A binder at this site on an avidin/streptavidin family protein had to grip β-strands and flanking loops rich in glycine, alanine, valine and small polar residues. Such a surface offers little nonpolar bulk to bury, and its exposed backbone needs hydrogen-bond partners once water is displaced.

Target sequence: MSRRVSSILGLGLSLAAAAVVPRAGAQSPSVVGTWANDHGSVLVVASVGPDGSLSGTYANNAPGYKCAGIAFPLLGWMDGPRISYTVRWKNASIDCASITSWTGYLNDGRLGVEWVLTYEENGATRVRIGSDSYHRQ

Starting nanobody (VHH): EVQLVESGGGVVQPGGSLRLSCAASGFTFDRYSDYWYRQAAGIERELIAYILSDGSTFYVDSVKGRFTISRDNSENTMYLQMNSLRAEDTGLYYCARLTIYYDSRKGNFPSYYHWGQGTLVTVSS

Here is the predicted structure of the unmutated complex.
């Protein structure tokens, strides 16, 4: 269990300093929680599994988008500060014929990402790219 | 104006059950995602379960298999059935509803998590 308490590998130190804790479970849950960008889109990271897998939801607030305002499941990965997640914009009630993937990193309470969207326009599949920044709620 | 009201909390012994309700009113969007959070003393609120607009559900590992979330859209009410309760489940339970809606005239909407005031669950002998 070599968590961030690797200094515990020091010689015979008093774990009284451990005072346990800053928190049970060790490292703070740095990505779990609710995040929003400046446009009101919301990322909810519900859990990070022991293998780094992410579960949660994403609700897009893009004007003119028929899936806007609806939360969809996301799947992804966390590896240290690095993050990636994907939403398929389709559920039992609506199909927006699109997929977005985000890749980026957590830095000092901010989540900065590049995203890639595939979508349909005028009978053709297209790709767009962009960037975004999220702040914790 | 919008409102969420939790009810159903109380005192139970370990191994007991409770059913919490979250009644919603005043909301105009119809494709809601609803969330249950809990807060033990001295700890930040933690998400424990959610139900999406299509009825799909998620549970964190600490409650999976013991808690069941459901929603009755005709009554605009969400429920949390809690079985096999443990002392560690003690806390204040909140429901939350995410509202984001499209309005092209305004260009940009902040997201709104609407919260109830909570209902207290105490698991103790």
């Amino acid at each position: 269990m070599s968590r961030r308490v690797s200094s515990i590998l020091g010689l015979g130190l008093s774990l009284a300093a451990a005072a346990v804790v800053p928190r049970a479970g060790a490292q703070s849950p740095s990505v779990v929680g609710t995040w929003a960008n400046d446009h009101g889109s919301v990322l909810v990271v519900a859990s990070v599994g022991p293998d780094g897998s992410l579960s949660g939801t994403y609700a897009n607030n893009a004007p003119g988008y028929k899936c806007a305002g609806i939360a969809f499941p996301l799947l992804g990965w966390m590896d240290g500060p690095r993050i990636s997640y994907t939403v398929r914009w389709k559920n039992a009630s609506i199909d927006c014929a699109s997929i977005t993937s985000w890749t980026g990193y957590l830095n000092d309470g901010r989540l900065g990402v590049e995203w890639v969207l595939t979508y349909e326009e005028n009978g053709a599949t297209r790709v767009r790219i962009g960037s975004d920044s999220y702040h914790r709620q | 104006e919008v409102q969420l009201v939790e009810s159903g909390g109380g005192v139970v012994q370990p191994g007991g059950s409770l059913r919490l309700s979250c009644a919603a009113s005043g909301f105009t969007f119809d494709r809601y995602s609803d969330y249950w959070y809990r807060q033990a003393a001295g700890i930040e609120r933690e998400l424990i379960a959610y139900i999406l607009s299509d009825g799909s559900t998620f549970y964190v590992d600490s409650v999976k298999g013991r808690f069941t979330i459901s929603r009755d859209n005709s009554e605009n009410t969400m429920y949390l059935q809690m079985n096999s309760l443990r002392a560690e489940d003690t806390g204040l339970y909140y429901c939350a509803r995410l509202t984001i809606y499209y309005d092209s005239r305004k260009g940009n909407f902040p997201s709104y998590y609407h919260w109830g005031q909570g209902t207290l669950v105490t698991v103790s002998s």

All structures and outcomes here were computed from models of the interface, not measured. Numbering is sequential along each chain, and residues belong to the nanobody unless assigned to the target.

## Design 1: L52Q/I100L

L52Q/I100L was predicted to impair binding severely. In CDR2, L52 had rested on target T57 and P73, while I100 in CDR3 had covered target V42, A59, N61 and G69. No reliable complex emerged, so the added polarity at 52 could not be separated from the altered branching at 100.

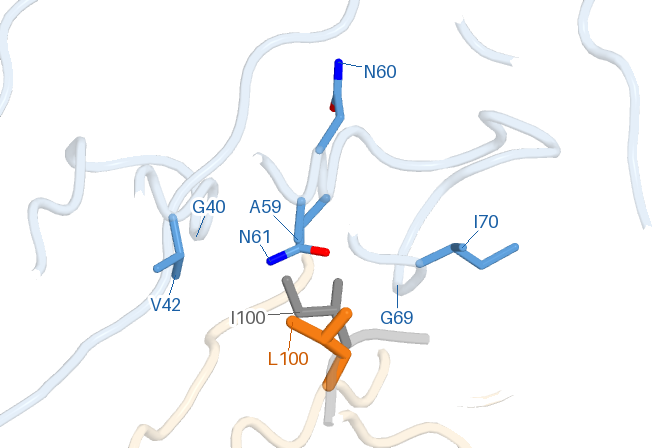
I100L is shown with the old side chain gray, the new one orange and target residues, including V42, A59, N61 and G69, blue. These views use one predicted model apiece and draw its polar contacts as dashes; the text goes by what most predictions agree on, which may be fewer bonds.

## Design 2: S53N

S53N, in CDR2, gave a poorer predicted binder than the start. Serine had grazed target I70 and N91, whereas asparagine brushed only the former. Elsewhere, R31 gained a hydrogen bond to the backbone of target A68, and L52 reached target F72, so the contacts did not readily explain the decline.

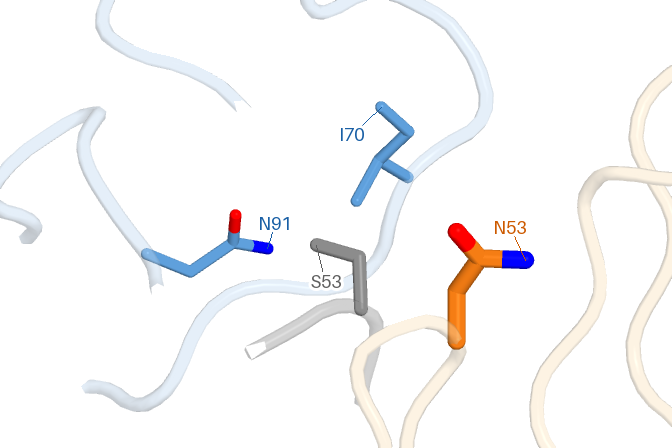
S53N is shown with target I70 and N91.

## Design 3: D54N/I100M

With D54N/I100M, the modelled interaction became much weaker. D54 in CDR2 had lain against target N91. The pair removed its charge and replaced the branched I100 with a flexible chain, and either change might explain why the nanobody could no longer be placed with confidence.

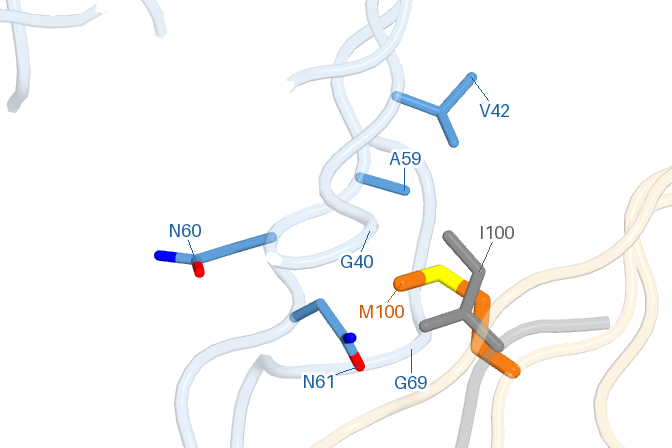
I100M is shown with target V42, A59, N61 and G69.

## Design 4: F58I/I100N

F58I/I100N was expected to reduce affinity sharply. The CDR2 ring of F58 had covered target A46 and S55, and asparagine at 100 put an amide where isoleucine had met the nonpolar target V42 and A59. The resulting pose was uncertain, and neither mutation could be blamed alone.

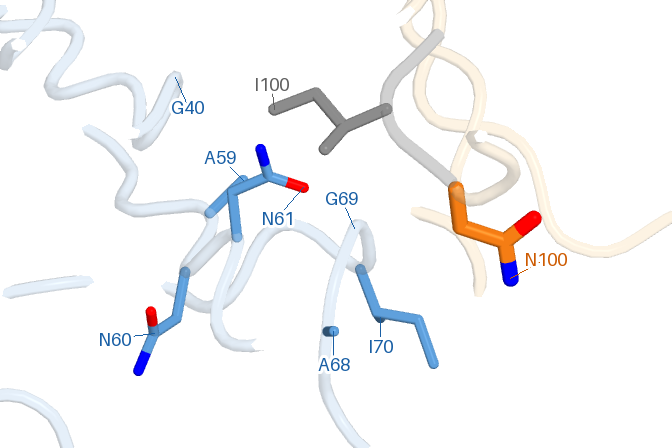
I100N is shown with target A59, N61 and G69.

## Design 5: L52D/F109Y

L52D/F109Y made the nanobody far less likely to bind, by the model. F109 in CDR3 had leaned on target N61 and hydrogen-bonded to it through its own backbone, which tyrosine could in principle also do. Burying a charge beside target P73 seemed the likelier problem, though no dependable structure supported that inference.

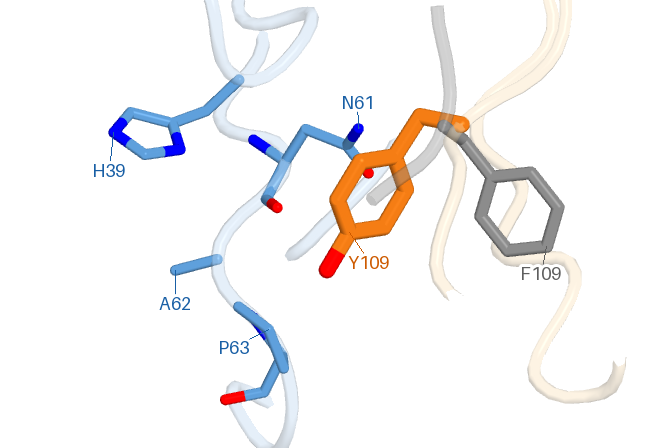
F109Y is laid onto the earlier pose beside target H39, N61, A62 and P63.

## Design 6: S33M/Y101N

S33M/Y101N produced a much poorer predicted binder. S33 in CDR1 had only skimmed target A71, as had Y101 in CDR3 with target N61, yet the variant lacked a convincing pose. Methionine may have crowded the interface, or the tyrosine may have supported its loop.

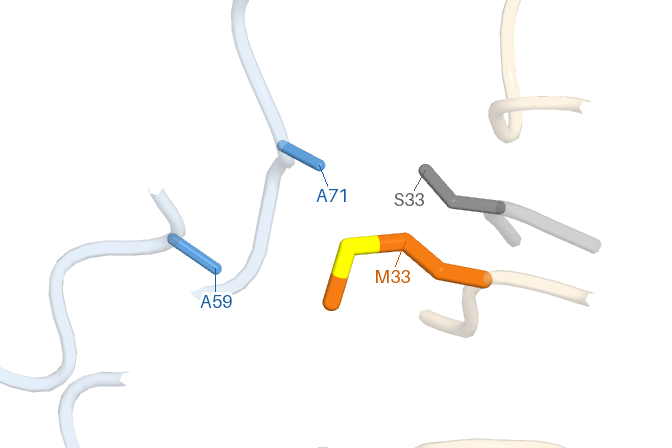
S33M is shown with target A59 and A71.

## Design 7: Y102R

Y102R, in CDR3, was predicted to improve binding over the start and became the best design so far. Tyrosine had made no consistent contact, whereas arginine lightly touched target A62, P63, G64 and A68. None of these is acidic, so its flexible reach was a more plausible benefit than charge pairing.

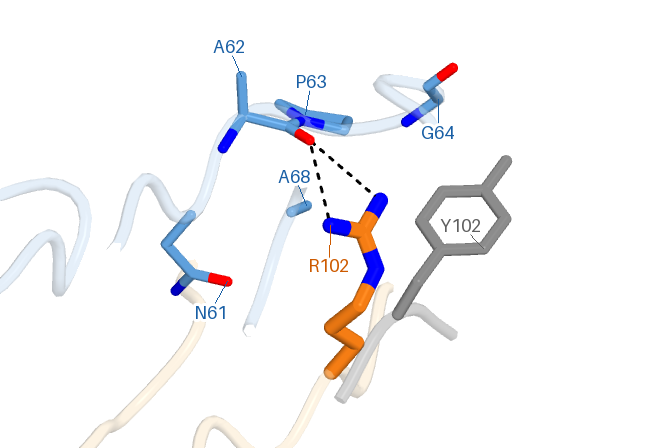
Y102R is shown with target A62, P63, G64 and A68, the old binder laid onto the new pose.

## Design 8: Y35T/R102H

Y35T/R102H greatly weakened the modelled interaction relative to design 7. Y35 in CDR1 had hydrogen-bonded to target T57 across a gap that threonine probably could not span. Histidine also shortened the reach at 102, and without a trustworthy pose the two effects remained entangled.

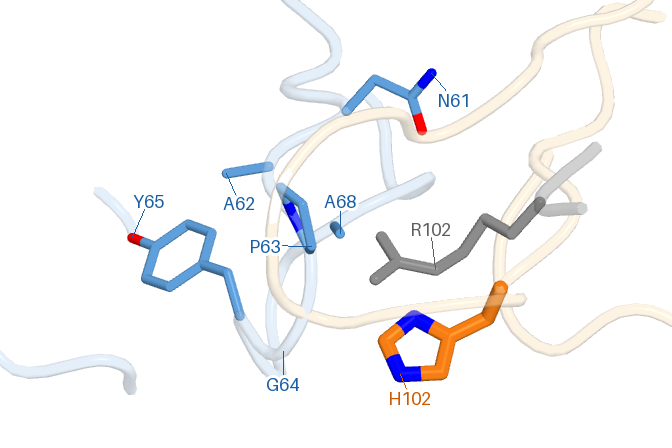
R102H is laid onto the earlier pose beside target A62, P63, G64 and A68.

## Design 9: Y50T/L52F

Y50T/L52F, both in CDR2, was expected to reduce affinity greatly. Y50 had lain on target G56 and T57 and hydrogen-bonded to the glycine's backbone, while L52 had fitted against target T57, F72 and P73. Shrinking one and enlarging the other may have spoiled their joint fit, and no clear binding mode remained.

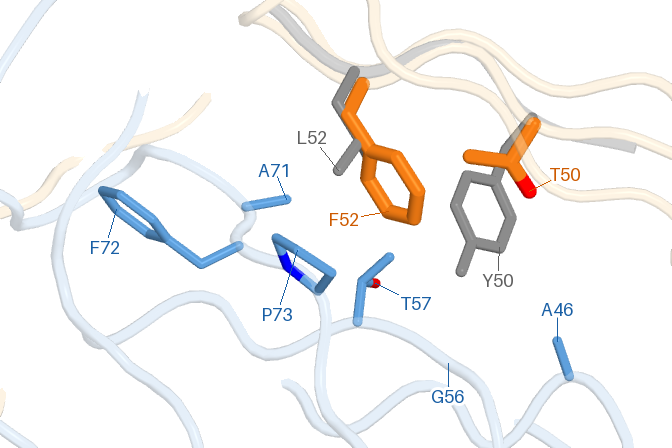
Y50T/L52F is laid onto the earlier pose beside target G56, T57, F72 and P73.

## Design 10: K106R/Y113F

K106R/Y113F, both in CDR3, gave a better predicted binder than design 7, and both mutations were carried forward. Neither residue at 106 held a steady contact, and either ring at 113 only grazed target T34 and V44. Y35 gained packing against target V44. Dropping a hydroxyl near that valine may have helped, but neither mutation was tested alone.

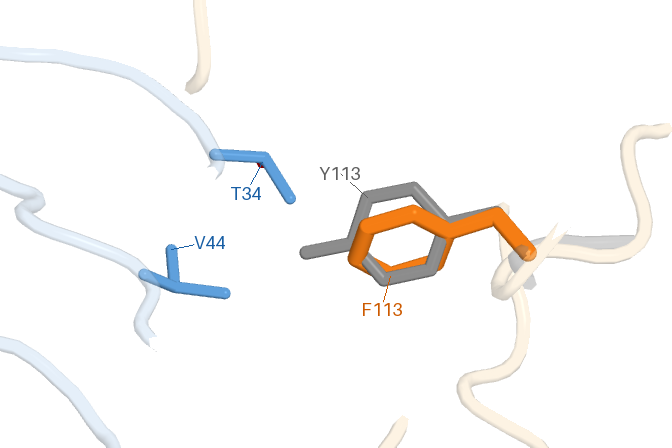
Y113F is shown with target T34 and V44.

## Design 11: P110I/S111N

P110I/S111N strengthened the modelled interaction and became the best design so far. Neither CDR3 position had held a steady contact in design 10. Now I110 rested on target G40, while N111 made a backbone-to-backbone hydrogen bond with that glycine. N111 also bonded to the backbone of target G40, A59 and N60 and lay against target V42 and A59.

The pose shifted: the F109 backbone bonded to target N61, F113 settled on target T34, and I100 left target V42, A59 and N61. An amide can both donate and accept hydrogen bonds, which plausibly suited this exposed backbone, although removing proline may also have freed the loop.

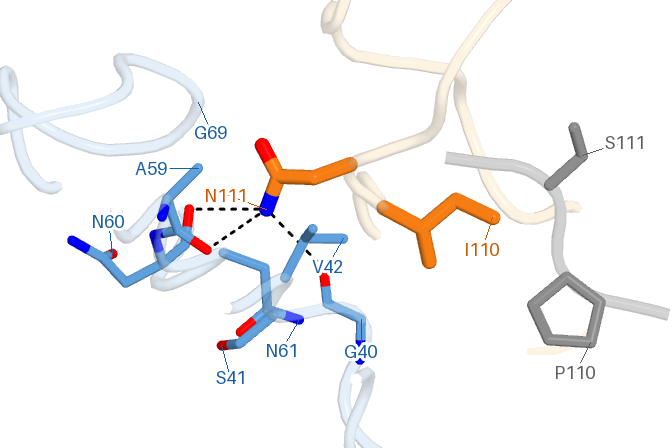
P110I/S111N is shown with target G40, V42, A59 and N60, the old binder laid onto the new pose.

## Design 12: N111S/F113Y

N111S/F113Y restored two starting residues and was predicted to impair binding heavily compared with design 11. Serine was probably too short to reproduce the hydrogen bonds of N111, while tyrosine returned a hydroxyl to the ring that had covered target T34 and V44. The complex was too uncertain to show which mattered more.

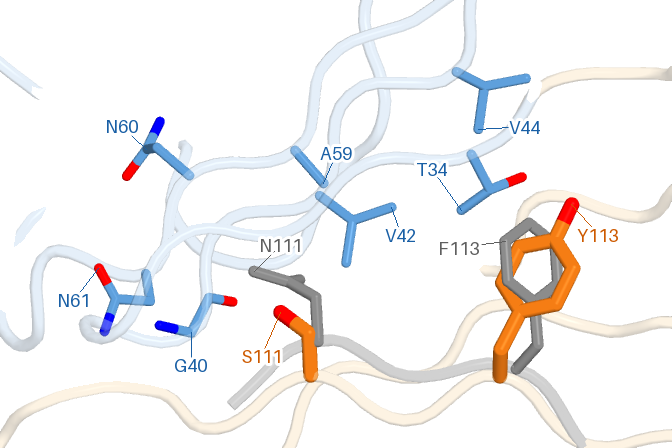
N111S/F113Y is laid onto the earlier pose beside target T34, G40, V44, A59 and N60.

## Design 13: L98E/F109Y

By the model, L98E/F109Y was much less likely to bind. L98 in CDR3 had sat against target V42, a poor neighbour for a carboxylate. However, both designs containing F109Y lacked a credible pose, so the added hydroxyl could not be ruled out as a cause.

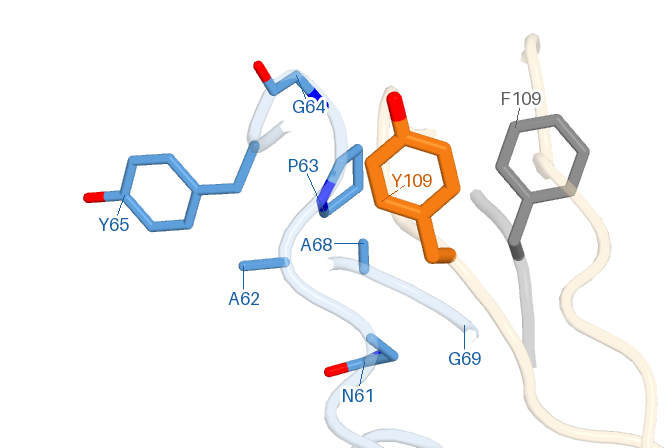
F109Y is laid onto the earlier pose beside target N61, A62, P63 and Y65.

## Design 14: Y35L/Y50Q

For Y35L/Y50Q, expected affinity fell steeply. The tyrosines had hydrogen-bonded to target T57 and the backbone of target G56 while covering target V44 and T57. Leucine has no hydroxyl and glutamine no ring, which may explain why no well-defined complex was found.

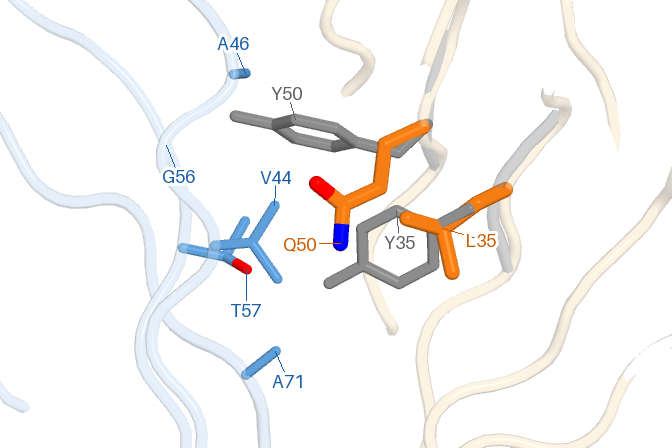
Y35L/Y50Q is laid onto the earlier pose beside target V44, G56 and T57.

## Design 15: D54M/N111F

D54M/N111F was a far poorer predicted binder than the best design so far. D54 had touched target N91 and A92, and N111 had bonded to target backbone in ways a phenyl ring cannot. Both positions became larger and nonpolar, and either change could have caused the loss of a reliable pose.

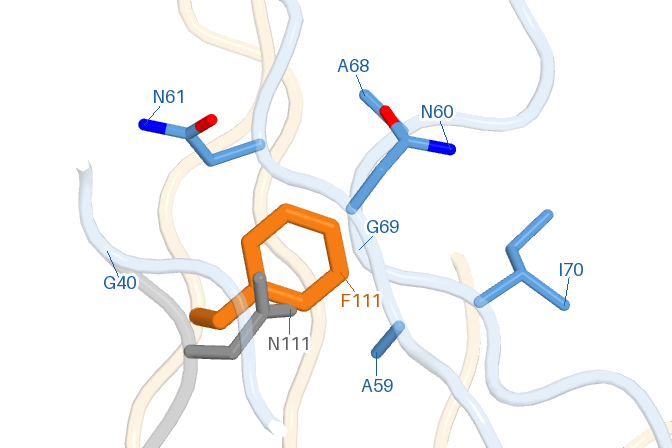
N111F is laid onto the earlier pose beside target G40, A59, N60 and N61.

## Design 16: L52V

L52V made the modelled interaction much weaker. Leucine had bridged target T57, F72 and P73, but valine, one carbon shorter, reached only the proline. This single mutation suggested that position 52 needed length as well as hydrophobicity.

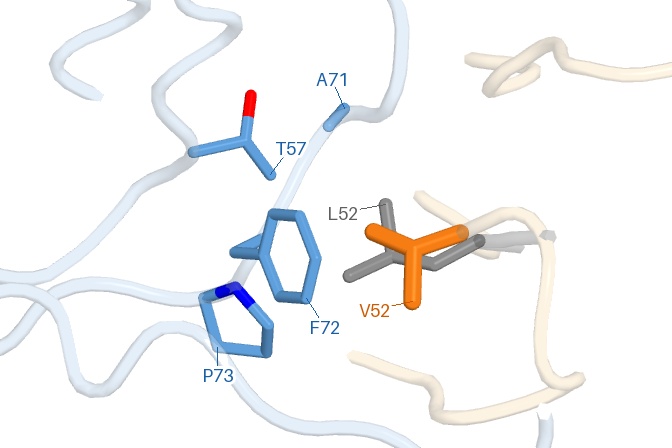
L52V is shown with target T57, A71, F72 and P73.

## Design 17: F58D/R102Y

F58D/R102Y was expected to enhance affinity over design 11 and was kept. F58 had covered target A46 and S55, whereas aspartate merely brushed the serine. R102 no longer had a consistent contact, and the restored tyrosine made none. L52 gained target A71, but the contacts at the mutated positions did not explain the improvement.

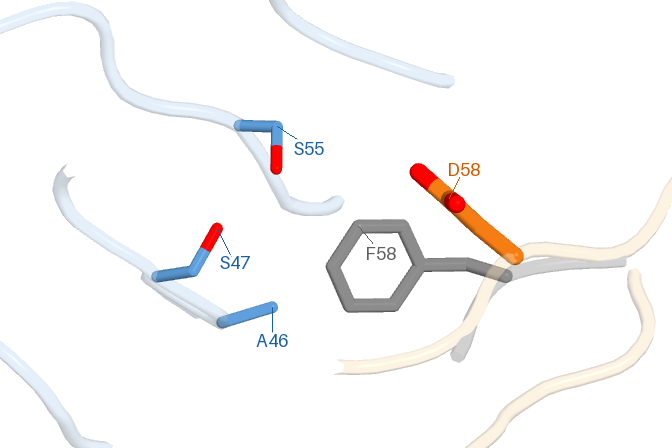
F58D is shown with target A46, S47 and S55.

## What the predictions favored

Design 17 was the best overall and a far better predicted binder than the start. It carried F58D/K106R/P110I/S111N/Y113F, and its confidently modelled interface included hydrogen bonds from D54 and R106 to the backbone of target A92 and D38, respectively.

Final nanobody: EVQLVESGGGVVQPGGSLRLSCAASGFTFDRYSDYWYRQAAGIERELIAYILSDGSTDYVDSVKGRFTISRDNSENTMYLQMNSLRAEDTGLYYCARLTIYYDSRRGNFINYFHWGQGTLVTVSS

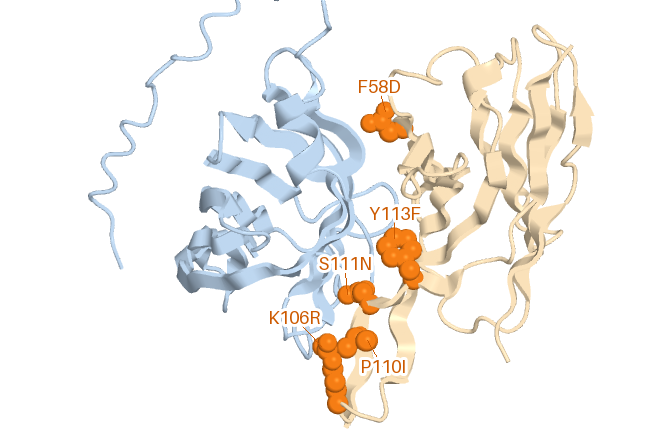
The whole final complex is shown with the target pale blue, the binder pale orange and side chains that differ from the start as orange spheres.

The predictions favored tyrosines at 35 and 50, combining packing with hydrogen bonds around target G56 and T57, and leucine at 52 to span target T57, A71, F72 and P73. In CDR3, they favored asparagine at 111 to satisfy exposed target backbone, surrounded by nonpolar L98, I100, I110 and F113. Positions 58 and 102 accepted either an aromatic or a charged residue in some contexts.

The clearest change to avoid was shortening L52, and S53N carried a smaller predicted cost. Paired mutations argued, less directly, against replacing Y35, Y50, D54, I100 or N111, putting a charge at 52 or 98, and adding a hydroxyl at 109.